Interviewer: How does a helical minibinder grip a surface where greasy side chains lie among charged and polar ones? That is the problem posed by this bacterial MoaD/ThiS family protein.

The target sequence is: MSAGTLAAGTPAAGLVRVTLPAALTEFTGGRSTVDVPGAPAPVGDILAALGAAHPGVRDRLITERGHLRPHVNIFVDGENIRFLSGLDTPVTDGAELVVLPAVSGG

The 89-residue binder starts as: PPFSARELRDFRDFMREFQRLRARFALANGLRASPGDFFRAVRADPDSPAARLQRDFFRDHPRLRRFFDAAVARDPDEAFDPLQELAEQ

Predicted starting complex, target first:
């Protein structure tokens, strides 16, 4: 079995469906829902993958010190990660993330 | 006086469910709804799940009700910040 054909036996990075508020869709080409690879992984890694695929988005969610911004709430399968393990919360393949920032631009 | 450990646990449980309902509201409104829109919708429909949750919880927690109401009155769009901060104690 060659290393490159291990698709059946080598897990491809699982997809996570991320739903973004309207204020962030300018960074995703107008899409409010995008699929991000990398599951299973902590939320923080999924957000890094999101930012790599859609430059600008991560900076709206995470401070330069790597902390979730205070007004930002992220839900994994309907549960707010602030009530779980925060950015360390595990995300499974096929999970749904919803991002809800406070109204920006006052 | 500071909130008791029991009050904080109860508030955390309330906020966990209240935030679930907020997320559901945001999804139903195309993610354009602000936190202030959520609070206005809750006030406008006293039979909604969020309104019932709020009423039932604060019937037994008048001090937490005053804190909650003050946060919303100060700035509905920013209210979740102080509310979440308290819930995380």
């Amino acid at each position: 079995m060659s290393a490159g054909t291990l698709a059946a036996g080598t897990p491809a990075a699982g997809l996570v469906r991320v739903t973004l508020p309207a204020a962030l869709t300018e960074f995703t080409g107008g899409r409010s829902t995008v699929d991000v690879p990398g599951a299973p992984a902590p939320v923080g890694d999924i957000l890094a993958a999101l930012g790599a695929a859609h430059p600008g988005v991560r900076d709206r969610l995470i401070t330069e010190r790597g902390h979730l911004r205070p007004h930002v709430n992220i839900f994994v399968d309907g549960e707010n990660i602030r009530f779980l393990s925060g950015l360390d919360t595990p995300v499974t393949d096929g999970a749904e993330l919803v991002v809800l920032p406070a109204v920006s631009g006052g | 006086p500071p909130f008791s450990a029991r009050e904080l646990r109860d508030f955390r449980d309330f906020m966990r469910e209240f935030q679930r309902l907020r997320a559901r509201f945001a999804l139903a409104n195309g993610l354009r709804a602000s936190p202030g829109d959520f609070f206005r919708a809750v006030r406008a429909d006293p039979d909604s799940p969020a309104a019932r949750l709020q009423r039932d919880f604060f019937r037994d927690h008048p001090r937490l009700r005053r804190f909650f109401d003050a946060a919303v009155a100060r700035d509905p769009d920013e209210a979740f910040d102080p509310l979440q901060e308290l819930a995380e104690q």

Designer: Its first helix crosses the target's hydrophobic F75, F83, V98 and L100 and the acidic E79, while its fifth meets target H71 and R82. All structures and binding changes here are computed, not measured. Each variant is made from the baseline, the best design so far, and compared with it.

Interviewer: Binder L27 rests on target V98, and binder L31 on target T19. Would L27->F/L31->N bind better or worse?

Designer: Far worse, by prediction, with no reliable binding pose. A bulkier ring and a polar amide may both suit this strand surface poorly, but their effects can't be separated.

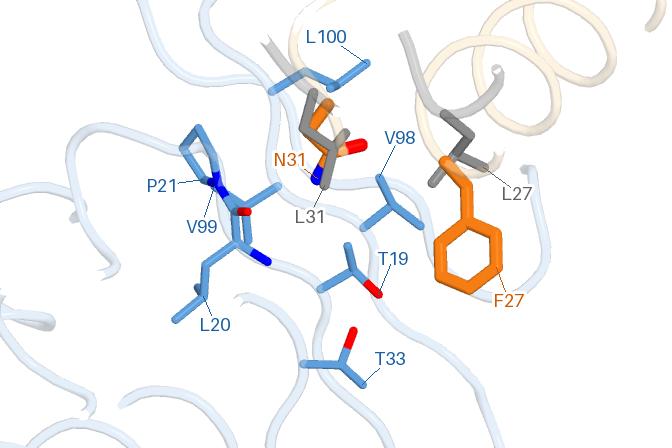
L27->F/L31->N near target T19 and V98, with old side chains gray, new ones orange and target residues blue. Each close-up shows one of several predicted models, with close polar atoms joined by dashes; the discussion ignores those that don't recur across predictions.

Interviewer: Binder R12 lies against target F83. Does R12->T/L27->A/L31->V, which also changes those two leucines, weaken or strengthen binding?

Designer: It is predicted to weaken it greatly, and the binder finds no convincing placement. All three side chains shorten, so they may no longer reach the target.

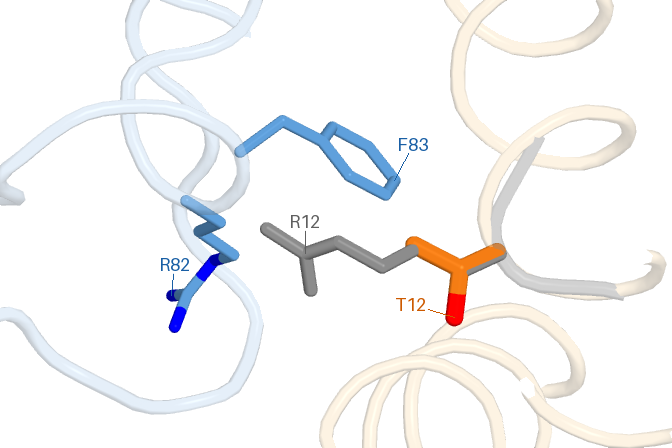
R12->T overlaid on the baseline pose, beside target R82 and F83.

Interviewer: Binder Q19 touches target F75 and F83, and binder R20 forms a salt bridge with target E79. Is Q19->R/R20->A an upgrade?

Designer: No, it's a large predicted downgrade, without a dependable pose. Alanine cannot keep the salt bridge, and arginine at 19 may be hard to bury between aromatic rings.

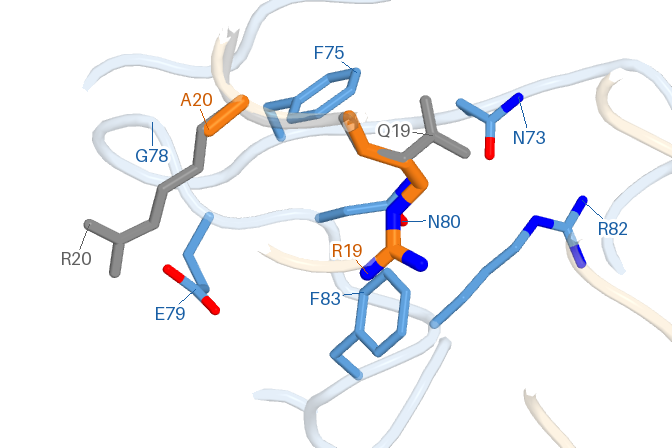
Q19->R/R20->A overlaid on the baseline pose, near target F75, E79 and F83.

Interviewer: Binder R16 pairs with target E79 and leans on F83, while binder P35 grazes target V103. What does R16->Y/P35->A do to the strength of the complex?

Designer: It weakens it sharply in the model, leaving the pose uncertain. Tyrosine lacks the charge to pair with E79, a plausible cause, though the proline could matter too.

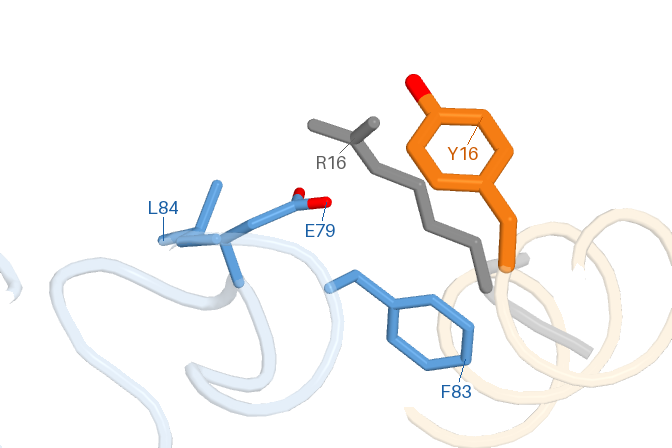
R16->Y overlaid on the baseline pose, near target E79 and F83.

Interviewer: Binder A23 touches target F75, and binder Q84 lies on target R82 and F83. Is the interaction likely to be reinforced by A23->L/Q84->N?

Designer: Yes, the prediction is a large gain, and this becomes the baseline. L23 reaches target F75, G78 and V98, while N84 hydrogen-bonds to target N73 and stays against R82. Binder A87 now meets F83, and binder E88 packs and forms a salt bridge with R82. Leucine probably fills space that alanine left empty, and the shorter amide may let the fifth helix settle closer, but neither earns the credit alone.

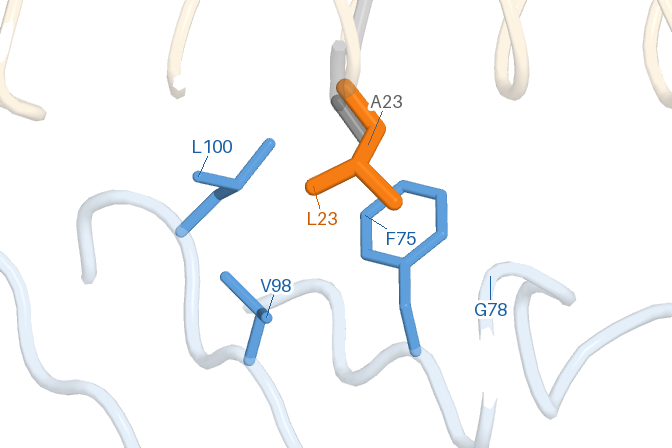
A23->L among target F75, G78, V98 and L100.

Interviewer: Binder R16 and R20 both pair with target E79, and binder R22 covers target L100. Does R16->Y/R20->Q/R22->A favour binding or disfavour it?

Designer: It is expected to disfavour it strongly, and no trustworthy pose emerges. Removing both positive partners of E79 while trimming the cover over L100 probably sacrifices too much.

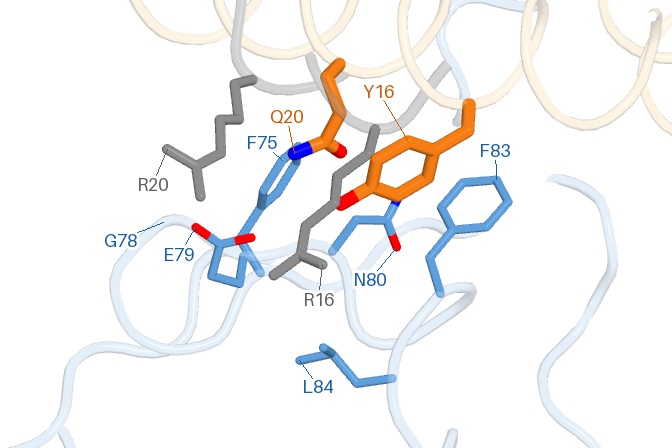
R16->Y/R20->Q near target E79 and F83.

Interviewer: Binder L31 sits on target T19, and binder P35 now brushes target P101. Would L31->Y/P35->W bind better or worse?

Designer: Far worse, in the prediction. Y31 touches target T19 and V98, and W35 meets A102. Binder R12 hydrogen-bonds to the target's R82 backbone and binder Q19 to N80, while binder A87 leaves F83. These mostly added contacts don't explain the drop.

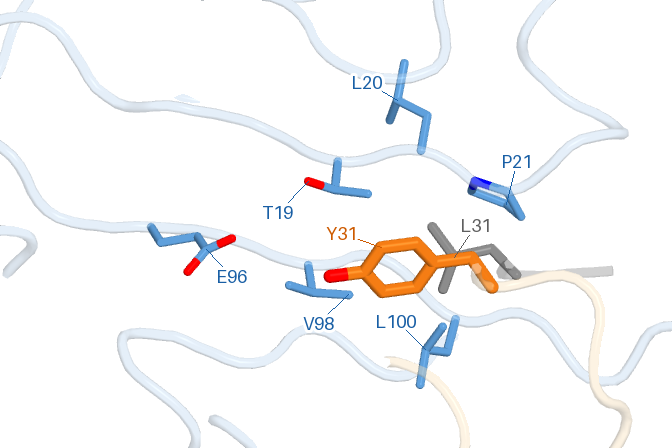
L31->Y near target T19, P21 and V98.

Interviewer: Binder R20 pairs with target E79, and binder N84 bonds to target N73 and touches R82. Does R20->W/N84->F weaken or strengthen binding?

Designer: The model says it weakens it. W20 lies on target G78, and F84 on N73, R82 and F83. Binder Q19 gains a bond to N80 and binder L31 reaches V98, but binder A87 and E88 lose their packing. Aromatic bulk seems a poor trade for a salt bridge and a hydrogen bond.

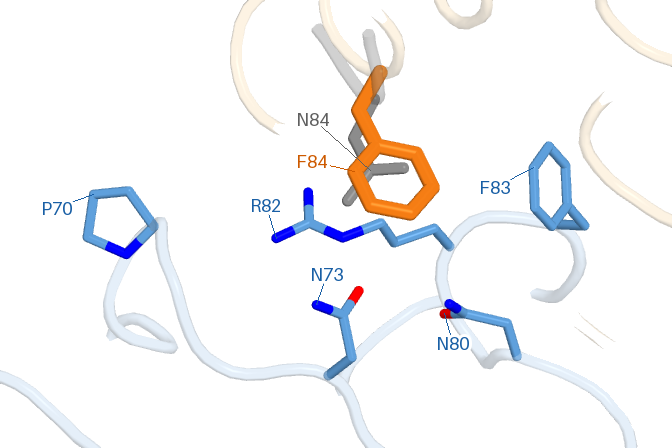
N84->F near target N73, R82 and F83.

Interviewer: Binder R22 covers target L100, and binder L23 contacts target F75, G78 and V98. Is R22->Y/L23->K an upgrade?

Designer: No, it's a steep computed downgrade, with no settled pose. Burying lysine's charge in a hydrophobic patch is likely costly, though the tyrosine may contribute.

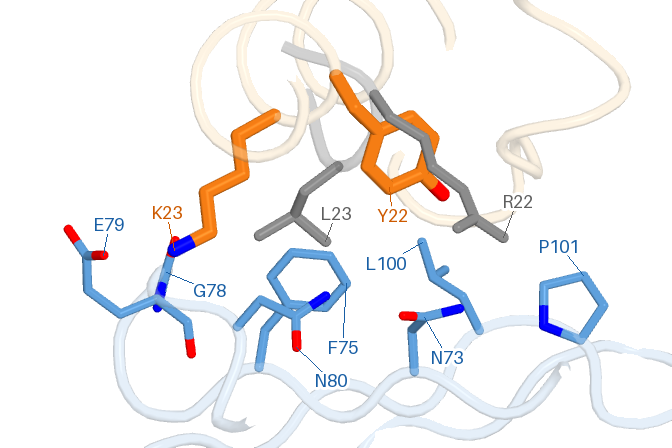
R22->Y/L23->K overlaid on the baseline pose, near target F75 and L100.

Interviewer: Take those same two binder positions along with R16, the partner of target E79 and F83. What does R16->Y/R22->Y/L23->I do to the complex?

Designer: It is predicted to weaken it severely, again without a credible pose. Isoleucine keeps position 23 greasy but branches near the backbone, so it may fit differently. Both tyrosine mutations also appeared in earlier losses, so isoleucine can't be judged alone.

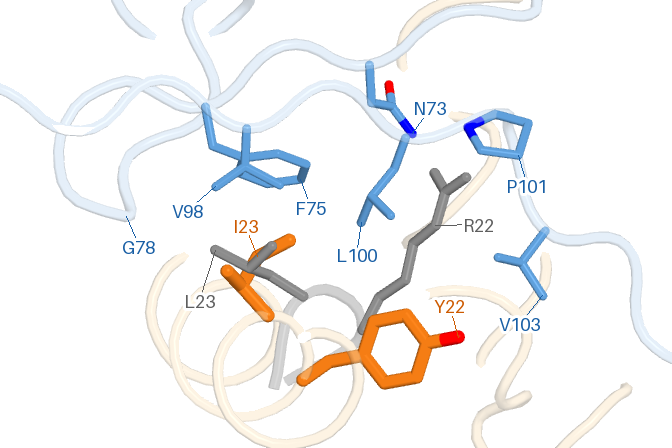
R22->Y/L23->I near target F75, V98 and L100.

Interviewer: Binder R20 pairs with target E79, and binder L27 touches target V98. Is the interaction likely to be reinforced by R20->A/L27->N?

Designer: No, it's likely badly undermined, and the modelled placement is unreliable. Losing a salt bridge and setting a polar amide against valine could each hurt.

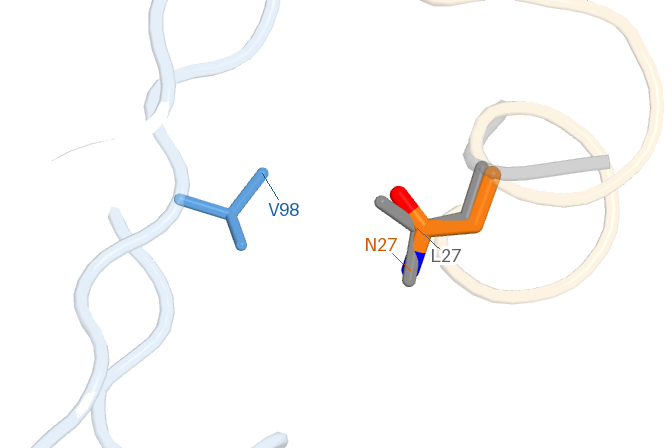
L27->N overlaid on the baseline pose, beside target V98.

Interviewer: Binder L27 touches target V98, binder D81 touches target H71, and binder N84 bonds to target N73. Does L27->F/D81->N/N84->Y favour binding or disfavour it?

Designer: The prediction strongly disfavours it. F27 reaches target T19 and V98, N81 hydrogen-bonds to H71, and Y84 bonds to N73 and N80 while touching R82 and F83. Binder R32, P35 and E78 add contacts too, while binder E88 loses its packing on R82. Contacts alone don't account for this result, although both aromatics tried at 84 accompany that lost packing, which suggests crowding.

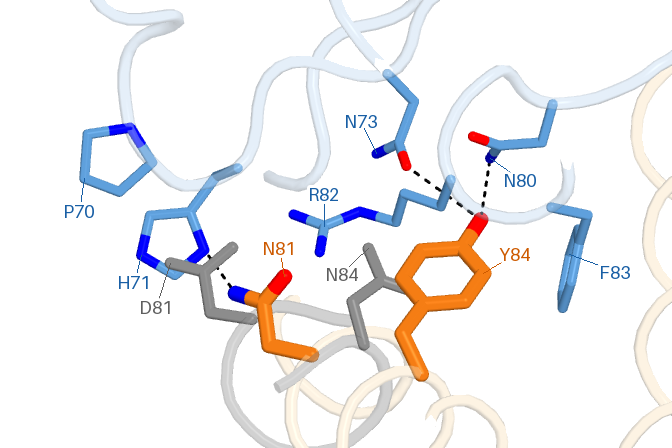
D81->N/N84->Y near target H71, N73, N80 and R82.

Interviewer: Binder R16 pairs with target E79 and touches F83, and binder E88 pairs with target R82. Would R16->K/E88->Y bind better or worse?

Designer: Much worse, as modelled. K16 still touches F83 and Y88 lies on R82 and F83, but both salt bridges vanish, and binder M15 leaves F83. Keeping a positive charge evidently doesn't guarantee the pairing, perhaps because lysine lacks arginine's reach and broad tip.

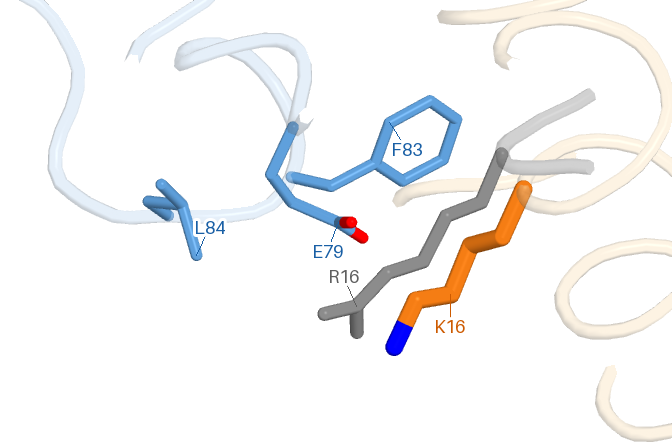
R16->K near target E79 and F83.

Interviewer: Binder Q19 rests on target F75 and F83, while binder R65 and E78 have no steady target contact. Does Q19->M/R65->K/E78->R weaken or strengthen binding?

Designer: It strengthens it in the prediction, so all three mutations carry forward. M19 touches target N73 as well as both rings, and binder R78 packs on and hydrogen-bonds to target H71. K65 remains out of contact. Flexible, nonpolar methionine plausibly suits the rings better than an amide, but the new H71 contact could matter as much.

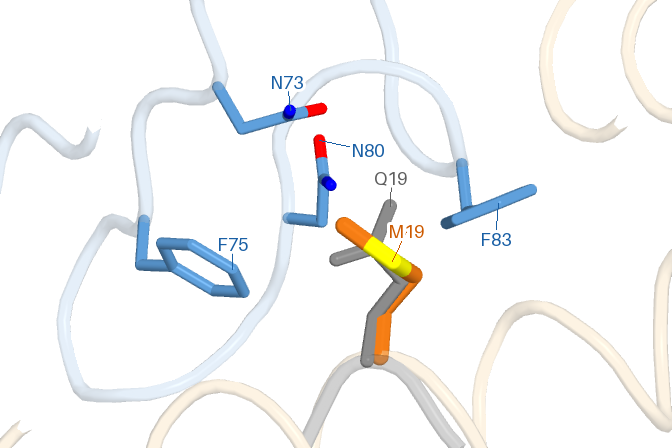
Q19->M among target N73, F75 and F83.

Interviewer: Binder A26 touches target L100, and binder D77 just skims target A102 and V103. Is A26->V/D77->A an upgrade?

Designer: No, it's a predicted downgrade. V26 and A77 keep much the same contacts, and binder R32 gains one with target A22, so the interface offers no clear explanation. Valine's lower preference for helices might play a part.

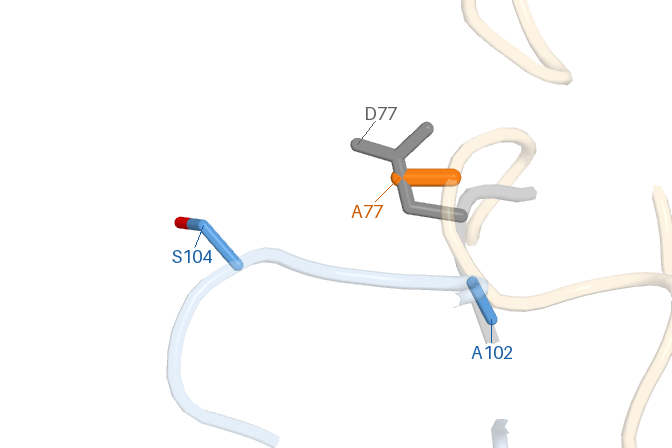
D77->A near target A102 and S104.

Interviewer: Binder D77 lightly touches those target residues, and binder E88 pairs with target R82. What does D77->P/E88->D do to the complex?

Designer: It weakens it greatly by prediction, and the pose becomes doubtful. Proline may distort the loop, and the shorter aspartate may fall short of R82.

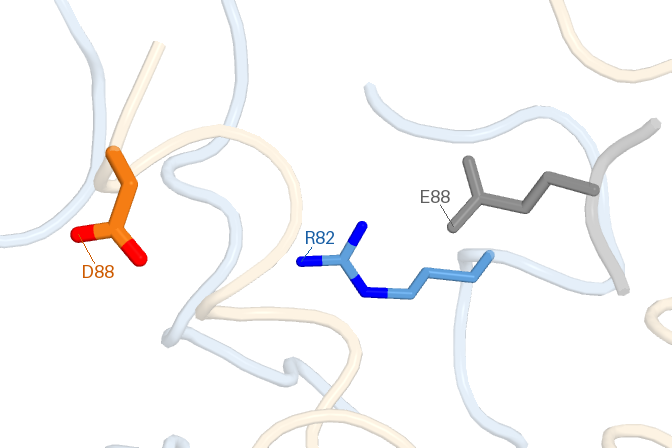
E88->D overlaid on the baseline pose, beside target R82.

Interviewer: Binder S34 grazes target S104, and binder G36 has no steady contact. Is the interaction likely to be reinforced by S34->G/G36->A?

Designer: Yes, the model has it reinforced, making this the baseline. G34 brushes target P101, V103 and S104, and A36 makes a backbone hydrogen bond to S104. Binder R22 bonds to the P101 backbone and binder L31 reaches V98 and P101, though binder A26 leaves L100. A more flexible loop followed by a firmer start to the second helix may help the binder meet the target's tail.

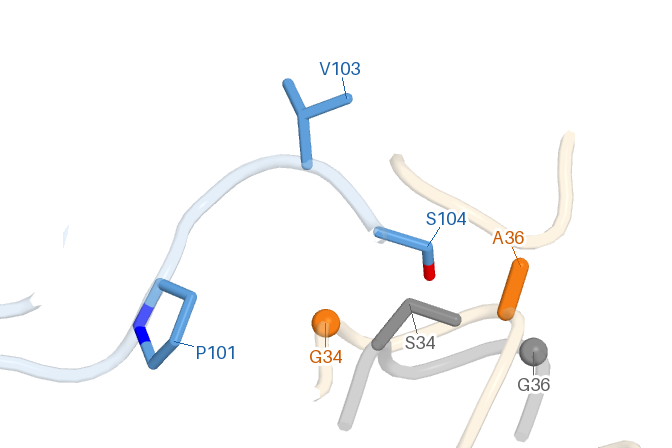
S34->G/G36->A near target P101, V103 and S104.

Interviewer: Binder A36 has that bond to target S104, and binder E88 pairs with target R82. Does A36->I/E88->D favour binding or disfavour it?

Designer: It is computed to disfavour it heavily. I36 loses the bond and only skims target G105 and G106, while D88 has no lasting contact. Binder A26 regains L100, but binder R22 leaves it, and binder L31 leaves V98 and P101. Isoleucine may be too bulky beside the tail, and aspartate again looks too short.

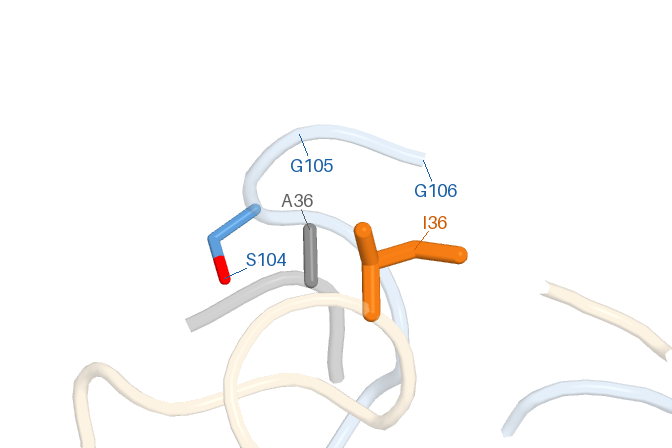
A36->I near target S104, G105 and G106.

Interviewer: Binder R22 covers target L100 and bonds to the P101 backbone, and binder R32 touches target A22. Would R22->P/R32->L bind better or worse?

Designer: Far worse, the prediction says. Neither new residue holds a contact, and the pose shifts, with binder M19 leaving N73 and binder L31 leaving V98 and P101. Proline probably disrupts the first helix, besides removing arginine's contacts.

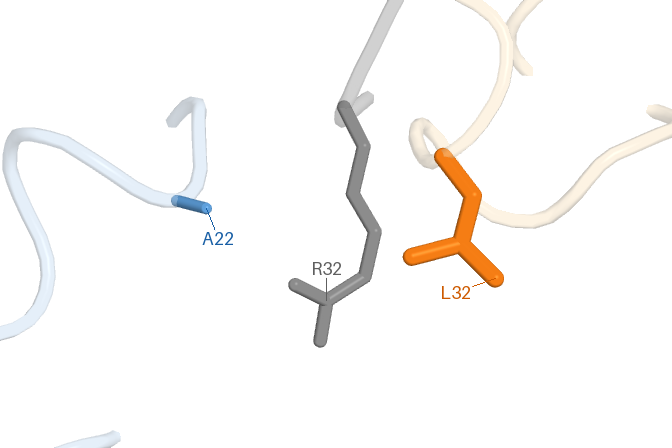
R32->L beside target A22.

Interviewer: Which design comes out best overall?

Designer: The one carrying Q19->M/A23->L/S34->G/G36->A/R65->K/E78->R/Q84->N. It is predicted to bind far better than the start, with a confidently modelled interface.

Its sequence is: PPFSARELRDFRDFMREFMRLRLRFALANGLRAGPADFFRAVRADPDSPAARLQRDFFRDHPRLKRFFDAAVARDPDRAFDPLNELAEQ

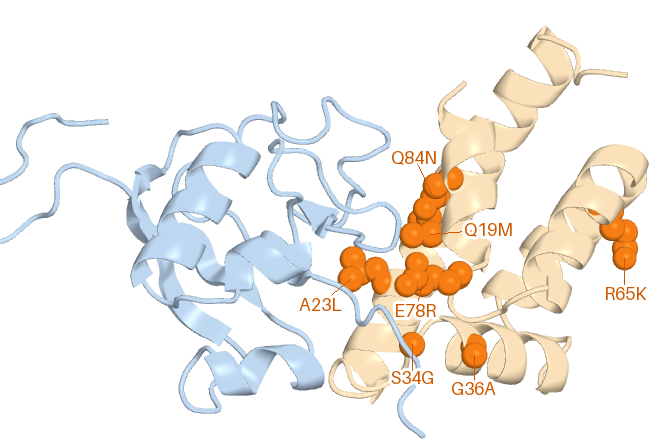
The final complex, with the target pale blue, the binder pale orange and side chains that differ from the start as orange spheres.

Interviewer: What does this target want from a binder?

Designer: Since the mutations came in groups, single positions remain inferences. The predictions favour a nonpolar centre, with binder M19 and L23 over target F75, M15 on F83, and L31 on T19, V98 and P101. Around it they favour long charged side chains: binder R16 and R20 for target E79, E88 for R82, R12 against F83, R22 across L100 and P101, and R78 beside D81 at H71. A small amide at binder 84 suits target N73. Small residues at binder 34 and 36 suit the tail, where binder A36, D37 and D77 hydrogen-bond to target S104.

The predictions argue against burying charge at binder 19 or 23, shortening or neutralising the salt-bridge partners, putting proline in the first helix, and adding bulk at 31, 36 or 84. Several variants add contacts yet are predicted to bind worse, so the model seems to favour side chains that fit while leaving the charge pairs intact.